User: The surface this binder covers is a mostly helical face of a J domain-containing protein from Desulfuromonadia. The binder is a 92-residue minibinder.

Target: MTWNELEKALAIFSLSGPITLGEIKVRHRALIKKYHPDAAAGGENDRIREVNAAFRVLVDYCREFRFSLTREEFLNQHPEERLRQQFADNVVWGKASE

Starting binder: SLLREASRAIGAFLAVDEKADPEKYRRLRREASTAMKRYARRILREIPEGEPEPRRRRQRRAAEEVLTLLETSPDPNLAFNLAMGEFLGAFL

Predicted starting complex, target first:
Amino acid sequence: MTWNELEKALAIFSLSGPITLGEIKVRHRALIKKYHPDAAAGGENDRIREVNAAFRVLVDYCREFRFSLTREEFLNQHPEERLRQQFADNVVWGKASE
Amino acid sequence: SLLREASRAIGAFLAVDEKADPEKYRRLRREASTAMKRYARRILREIPEGEPEPRRRRQRRAAEEVLTLLETSPDPNLAFNLAMGEFLGAFL
Repeated sequence: MTWNELEKALAIFSLSGPITLGEIKVRHRALIKKYHPDAAAGGENDRIREVNAAFRVLVDYCREFRFSLTREEFLNQHPEERLRQQFADNVVWGKASE
Repeated sequence: SLLREASRAIGAFLAVDEKADPEKYRRLRREASTAMKRYARRILREIPEGEPEPRRRRQRRAAEEVLTLLETSPDPNLAFNLAMGEFLGAFL
């Protein structure tokens, strides 16, 4: 995979900034819906192929993404648990309800 | 035809908003999956392994990929999206 391939896929999907795999799936569905034969006559087949190729690039990027699985990264993504652990460190019995 | 049935099932699936009707969304996804598998299996029966014509070889490979994604993937939600895209690009 090259940056140029990823950049093209992002442009086809009109994606920028941080995104989830769920958002990529939603955008794929919307683009497929736009170009599906029931919505347009014949000539949209090349665009469906282009959209699908871009989707595969984005999925491949996400599948190979390396997550940091540290306690700190987990707590950064789960502020509720960070607060719970802070209260557990500083509380007397009966006050650790959060 | 099986191809028409698969095209209609995909179209029906694409018309449903998951947030508004999550049960219908899941049902139509299953129906589209079934229809795509039926057509893919017909392609594998009709186009033999070792087919000399390049277009028919590509169709056979696409049918194999669709079935692999829908029948063996550990992530059925992602597999459906990939299979749908492969199906539409190869057959419609």

Reply: The structures and binding effects here all come from computation, and none is measured. The starting binder has no reliable predicted placement on the target. Each round is compared with the parent, the best design up to that point.

User: With L78->E/N81->L, does the binder become less sticky toward the target?

Reply: No, it is predicted to become stickier, and this is the new parent. Helix 4 now has a defined position: its E78 lies against target K25 and V59 and forms salt bridges with K25 and R63, while L81 rests on K25, R29 and F55. Charge pairing and nonpolar packing probably both help, though their shares can't be separated.

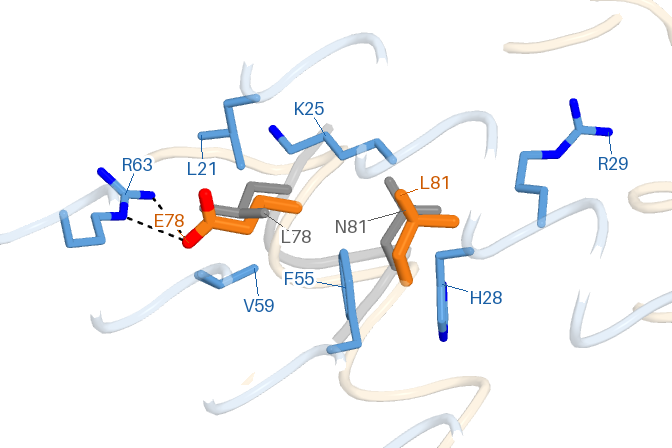
L78->E/N81->L near target K25, R29, F55, V59 and R63, with old side chains gray, new ones orange and target residues blue. The close-ups each come from a single predicted structure, whose polar contacts are dashed; only those that persist from model to model count as bonds in the text.

User: How's binding affected by L88->V?

Reply: It isn't, really, in the prediction, so the parent stays. Valine on helix 4 touches target H36 and I48 just as leucine does, suggesting that a smaller nonpolar group suffices.

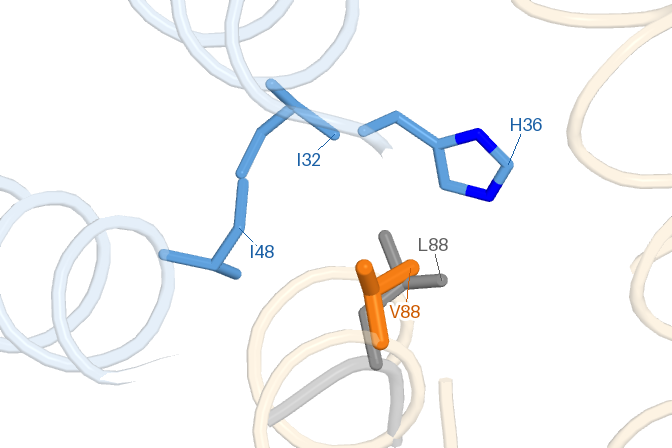
L88->V beside target I32, H36 and I48.

User: Is it correct that L81->M/L88->F outperforms the parent?

Reply: Incorrect; it is predicted to underperform badly. Both helix 4 leucines pack against the target in the parent, whereas the variant has no dependable placement. Flexible methionine may fit target F55 poorly, or phenylalanine may crowd H36 and I48.

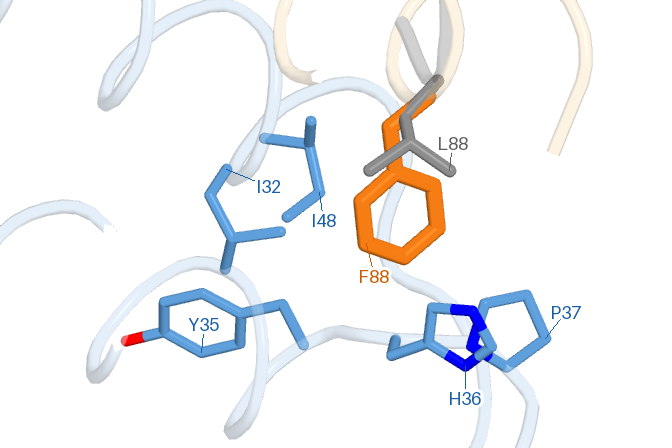
L88->F among target I32, Y35, H36, P37 and I48.

User: Does Y25->Q push affinity up or down?

Reply: Neither direction, the model suggests, and tyrosine stays. On helix 2 it leans on target R29, which glutamine only grazes. Binder E78 also loses its salt bridge to target K25, so neither contact seems decisive here.

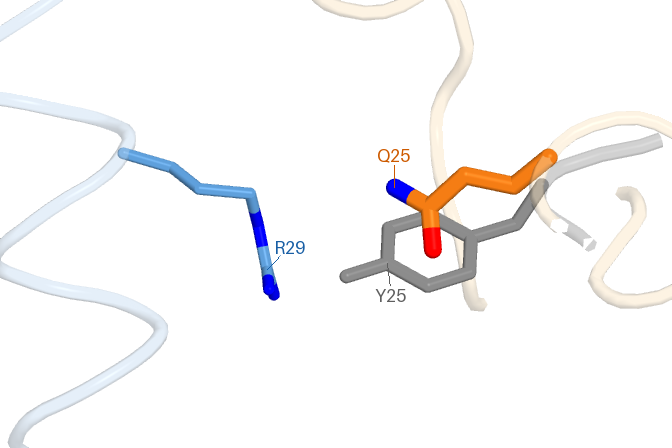
Y25->Q next to target R29.

User: Is L88->K/L92->F worse at binding than the parent?

Reply: Yes, it is computed to be worse, with no settled binding position. Lysine puts a charge where binder L88 meets target H36 and I48, a plausible cost. But terminal L92, which only brushes target P37 and N45, changes too, so the blame is uncertain.

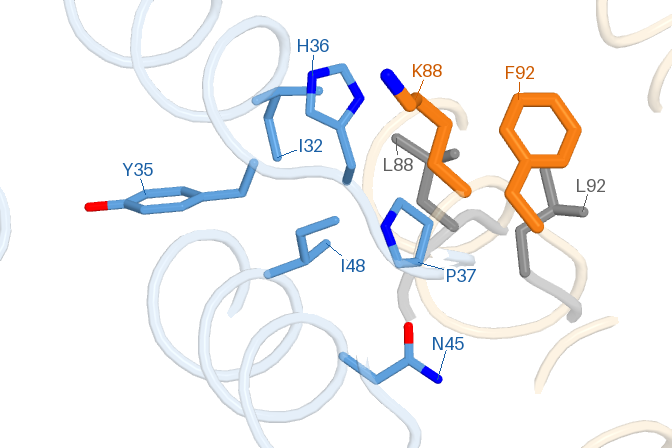
L88->K/L92->F near target H36, P37, N45 and I48.

User: Does A15->D make the binder less sticky?

Reply: No, stickier by prediction, and it joins the parent. Alanine, in the loop after helix 1, hardly reaches target K33. Aspartate forms a salt bridge with that lysine, the likely source of the gain.

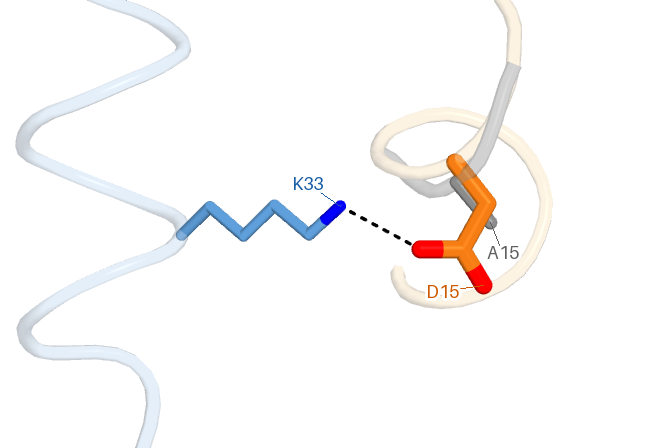
A15->D beside target K33.

User: What does G85->R do to binding?

Reply: It hurts the prediction severely, leaving no credible placement. Glycine on helix 4 sits in faint contact with target I48 and N52. Having no side chain probably lets the helix lie close, where a long, charged arginine would not fit.

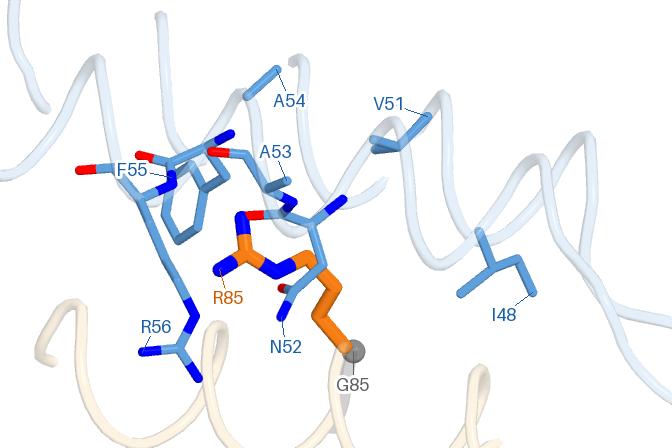
G85->R laid onto the parent's pose, near target I48, N52 and F55.

User: Would I be correct that L82->K beats the parent?

Reply: Incorrect; it falls far behind in predicted binding, and its position becomes uncertain. This helix 4 leucine packs against target F55 and R56, and its backbone hydrogen-bonds to N52. Lysine presumably spoils that packing and brings positive charge up against R56.

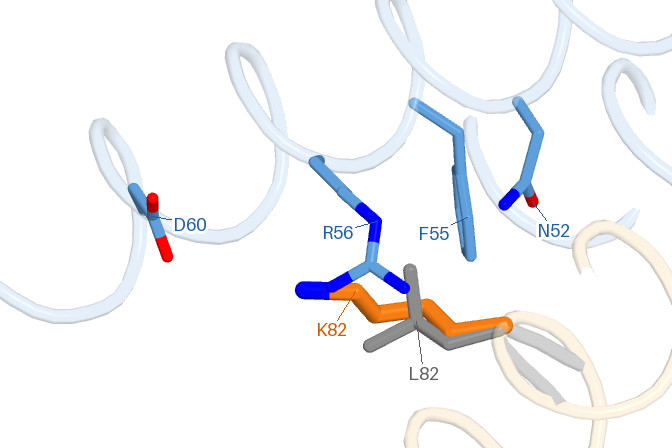
L82->K overlaid on the parent's pose, near target N52, F55 and R56.

User: In your opinion, does L14->I/P76->E move affinity up or down?

Reply: Up, by a large predicted margin, making a new parent. On helix 1, position 14 trades target I32 and H36 for R29 and K33. In the loop before helix 4, glutamate pairs with target R63, where proline has no steady contact.

Elsewhere, binder R58 pairs with target E44, binder E78 reaches target L21, and binder G89 forms a backbone hydrogen bond with target N45. Binder Y25 and D75 let go of target R29 and K25, respectively. The binder seems to reseat itself, and this round alone can't credit either change.

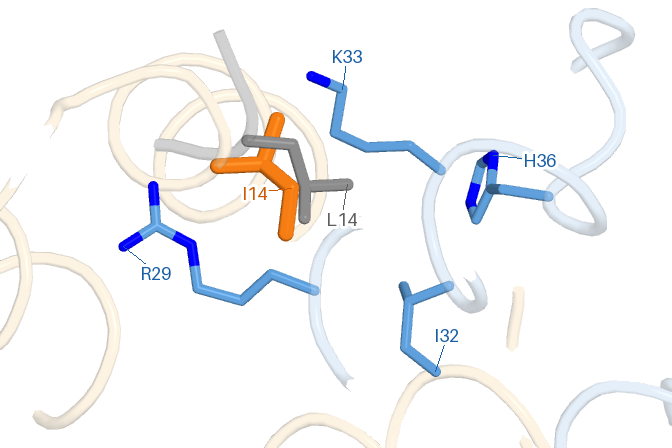
L14->I among target R29, I32, K33 and H36.

User: Does L69->M/E86->R bind worse than the parent?

Reply: Yes, far worse in the model, with no trustworthy placement. L69 on helix 3 only skims target R56, while E86 on helix 4 forms a salt bridge with it. Turning that attraction into repulsion is the likelier cause, though the changes come together.

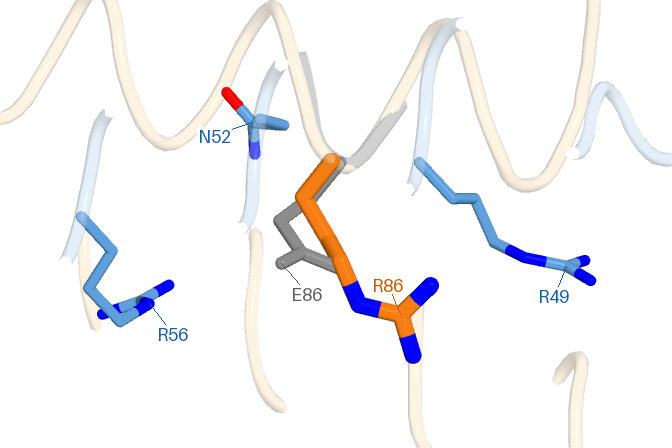
E86->R laid onto the parent's pose, near target R49, N52 and R56.

User: Is the binder less sticky with E76->M?

Reply: No, it is expected to be about equally sticky, and glutamate stays. The loop's salt bridge with target R63 dwindles to a glancing touch, so it seems dispensable. That hints that the earlier gain owes more to binder I14, or to losing the proline.

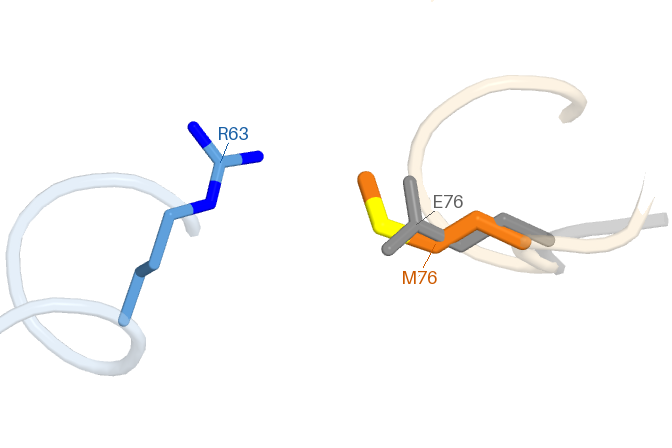
E76->M next to target R63.

User: How does E86->K affect binding?

Reply: Very negatively, as predicted binding goes. The salt bridge with target R56 gives way to no clear placement at all. Here the charge reversal stands alone, supporting the idea that this helix 4 position suffers from a positive side chain.

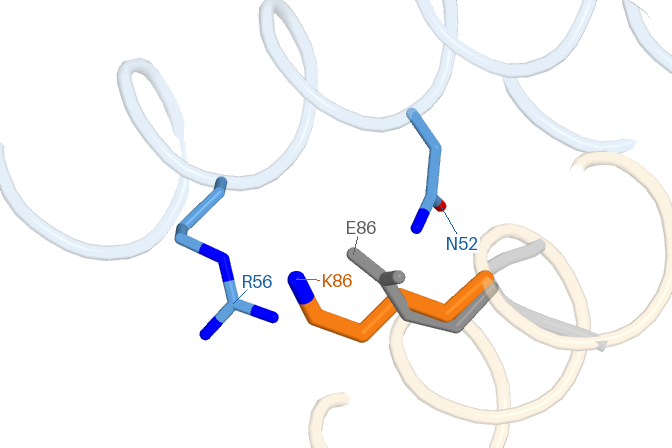
E86->K overlaid on the parent's pose, near target N52 and R56.

User: Is it correct to say I14->L/L88->I does better than the parent?

Reply: Incorrect; its modelled binding is much poorer. Binder I88 keeps target H36 and I48, but L14 leaves R29 for I32 and H36, still touching K33 and hydrogen-bonding to it through the backbone. Binder D15, R58 and G89 lose their links to target K33, E44 and N45. Since valine is tolerated at 88, position 14 is the stronger suspect, although it isn't isolated.

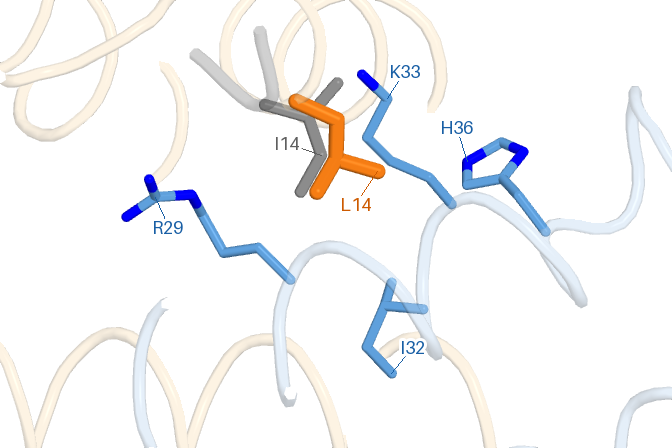
I14->L among target R29, I32, K33 and H36.

User: Which way does E78->R push affinity?

Reply: Down, steeply, in the prediction, and the binder has no convincing placement. Glutamate on helix 4 nestles against target L21, K25 and V59 and pairs with K25. Arginine is bulkier and probably repelled by that lysine and nearby R63.

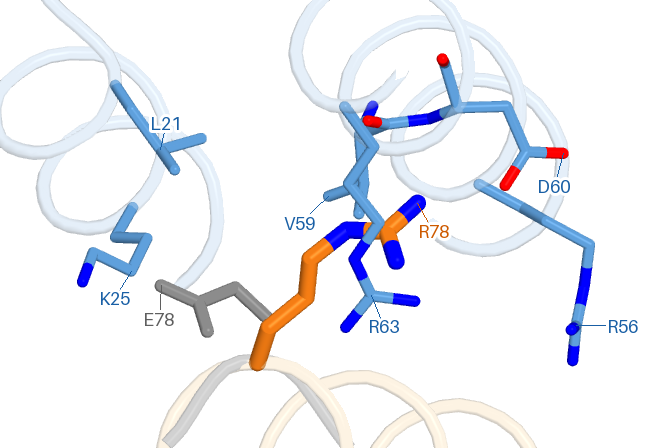
E78->R laid onto the parent's pose, near target L21, K25, V59 and R63.

User: Is G89->P a worse binder than the parent?

Reply: No, it is computed to be equivalent, so glycine stays. At this end of helix 4, glycine makes a backbone hydrogen bond with target N45. Proline packs against N45, I48 and R49, with backbone hydrogen bonds to N45 and R49, and binder D75 regains target K25. However, binder I14, R58 and E76 lose target K33, E44 and R63, so the trades may cancel.

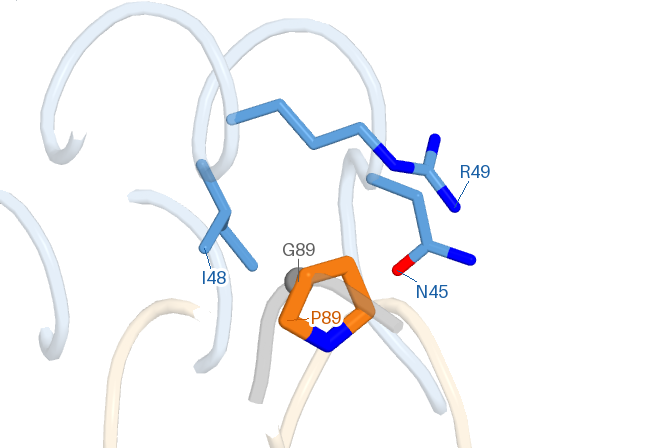
G89->P beside target N45, I48 and R49.

User: Does the binder lose stickiness with V16->W?

Reply: No, its predicted stickiness is about the same, and valine stays. Either loop residue hydrogen-bonds to target R29 through its backbone, which may explain the tolerance. Binder F13 and L81 slip off R29, while L88 gains target I32 and L92 gains a backbone hydrogen bond with target G43.

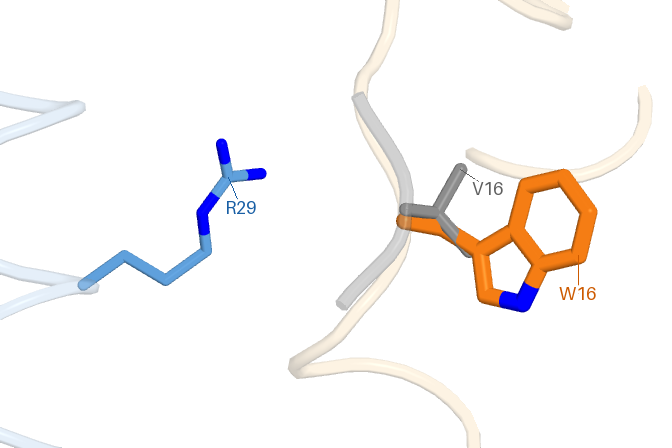
V16->W next to target R29.

User: How's binding affected by N77->D?

Reply: Positively, according to the model, and the change is kept. Asparagine at the start of helix 4 scarcely meets target K25, whereas aspartate forms a salt bridge with it. Their shapes are similar, so charge is the likely reason.

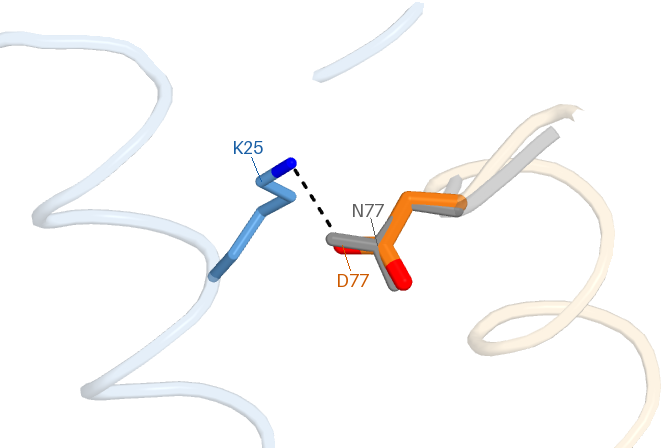
N77->D beside target K25.

User: Which design is best overall, and what does this target want?

Reply: The best carries L14->I/A15->D/P76->E/N77->D/L78->E/N81->L. It is predicted to bind far better than the start, with a confidently modelled interface.

Final binder: SLLREASRAIGAFIDVDEKADPEKYRRLRREASTAMKRYARRILREIPEGEPEPRRRRQRRAAEEVLTLLETSPDEDEAFLLAMGEFLGAFL

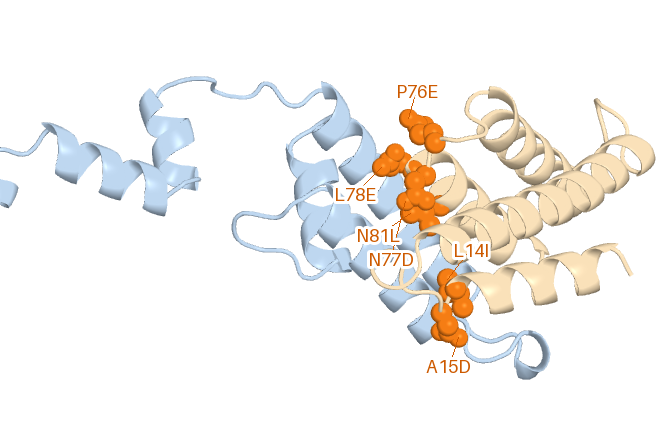
The whole final complex, with the target pale blue, the binder pale orange and side chains that differ from the start as orange spheres.

The predictions favor acidic side chains facing the target's lysines and arginines: binder D15 at K33, D77 and E78 at K25, and E86, accompanied by E65, at R56. Binder E76 pairs with target R63 but appears optional.

They also favor nonpolar packing along helix 4, with leucines at 81 and 82 against target F55, and leucine or valine at 88 against target H36 and I48. Isoleucine appears preferable at binder 14, where it meets target R29 and K33, while binder F13 and the backbone of V16 also hold R29.

The changes to avoid, on these predictions, are positive charges at binder 78, 82 and 86, and a large, charged replacement for G85. Aromatic or charged residues at 88 are also suspect, though they appear only alongside other changes.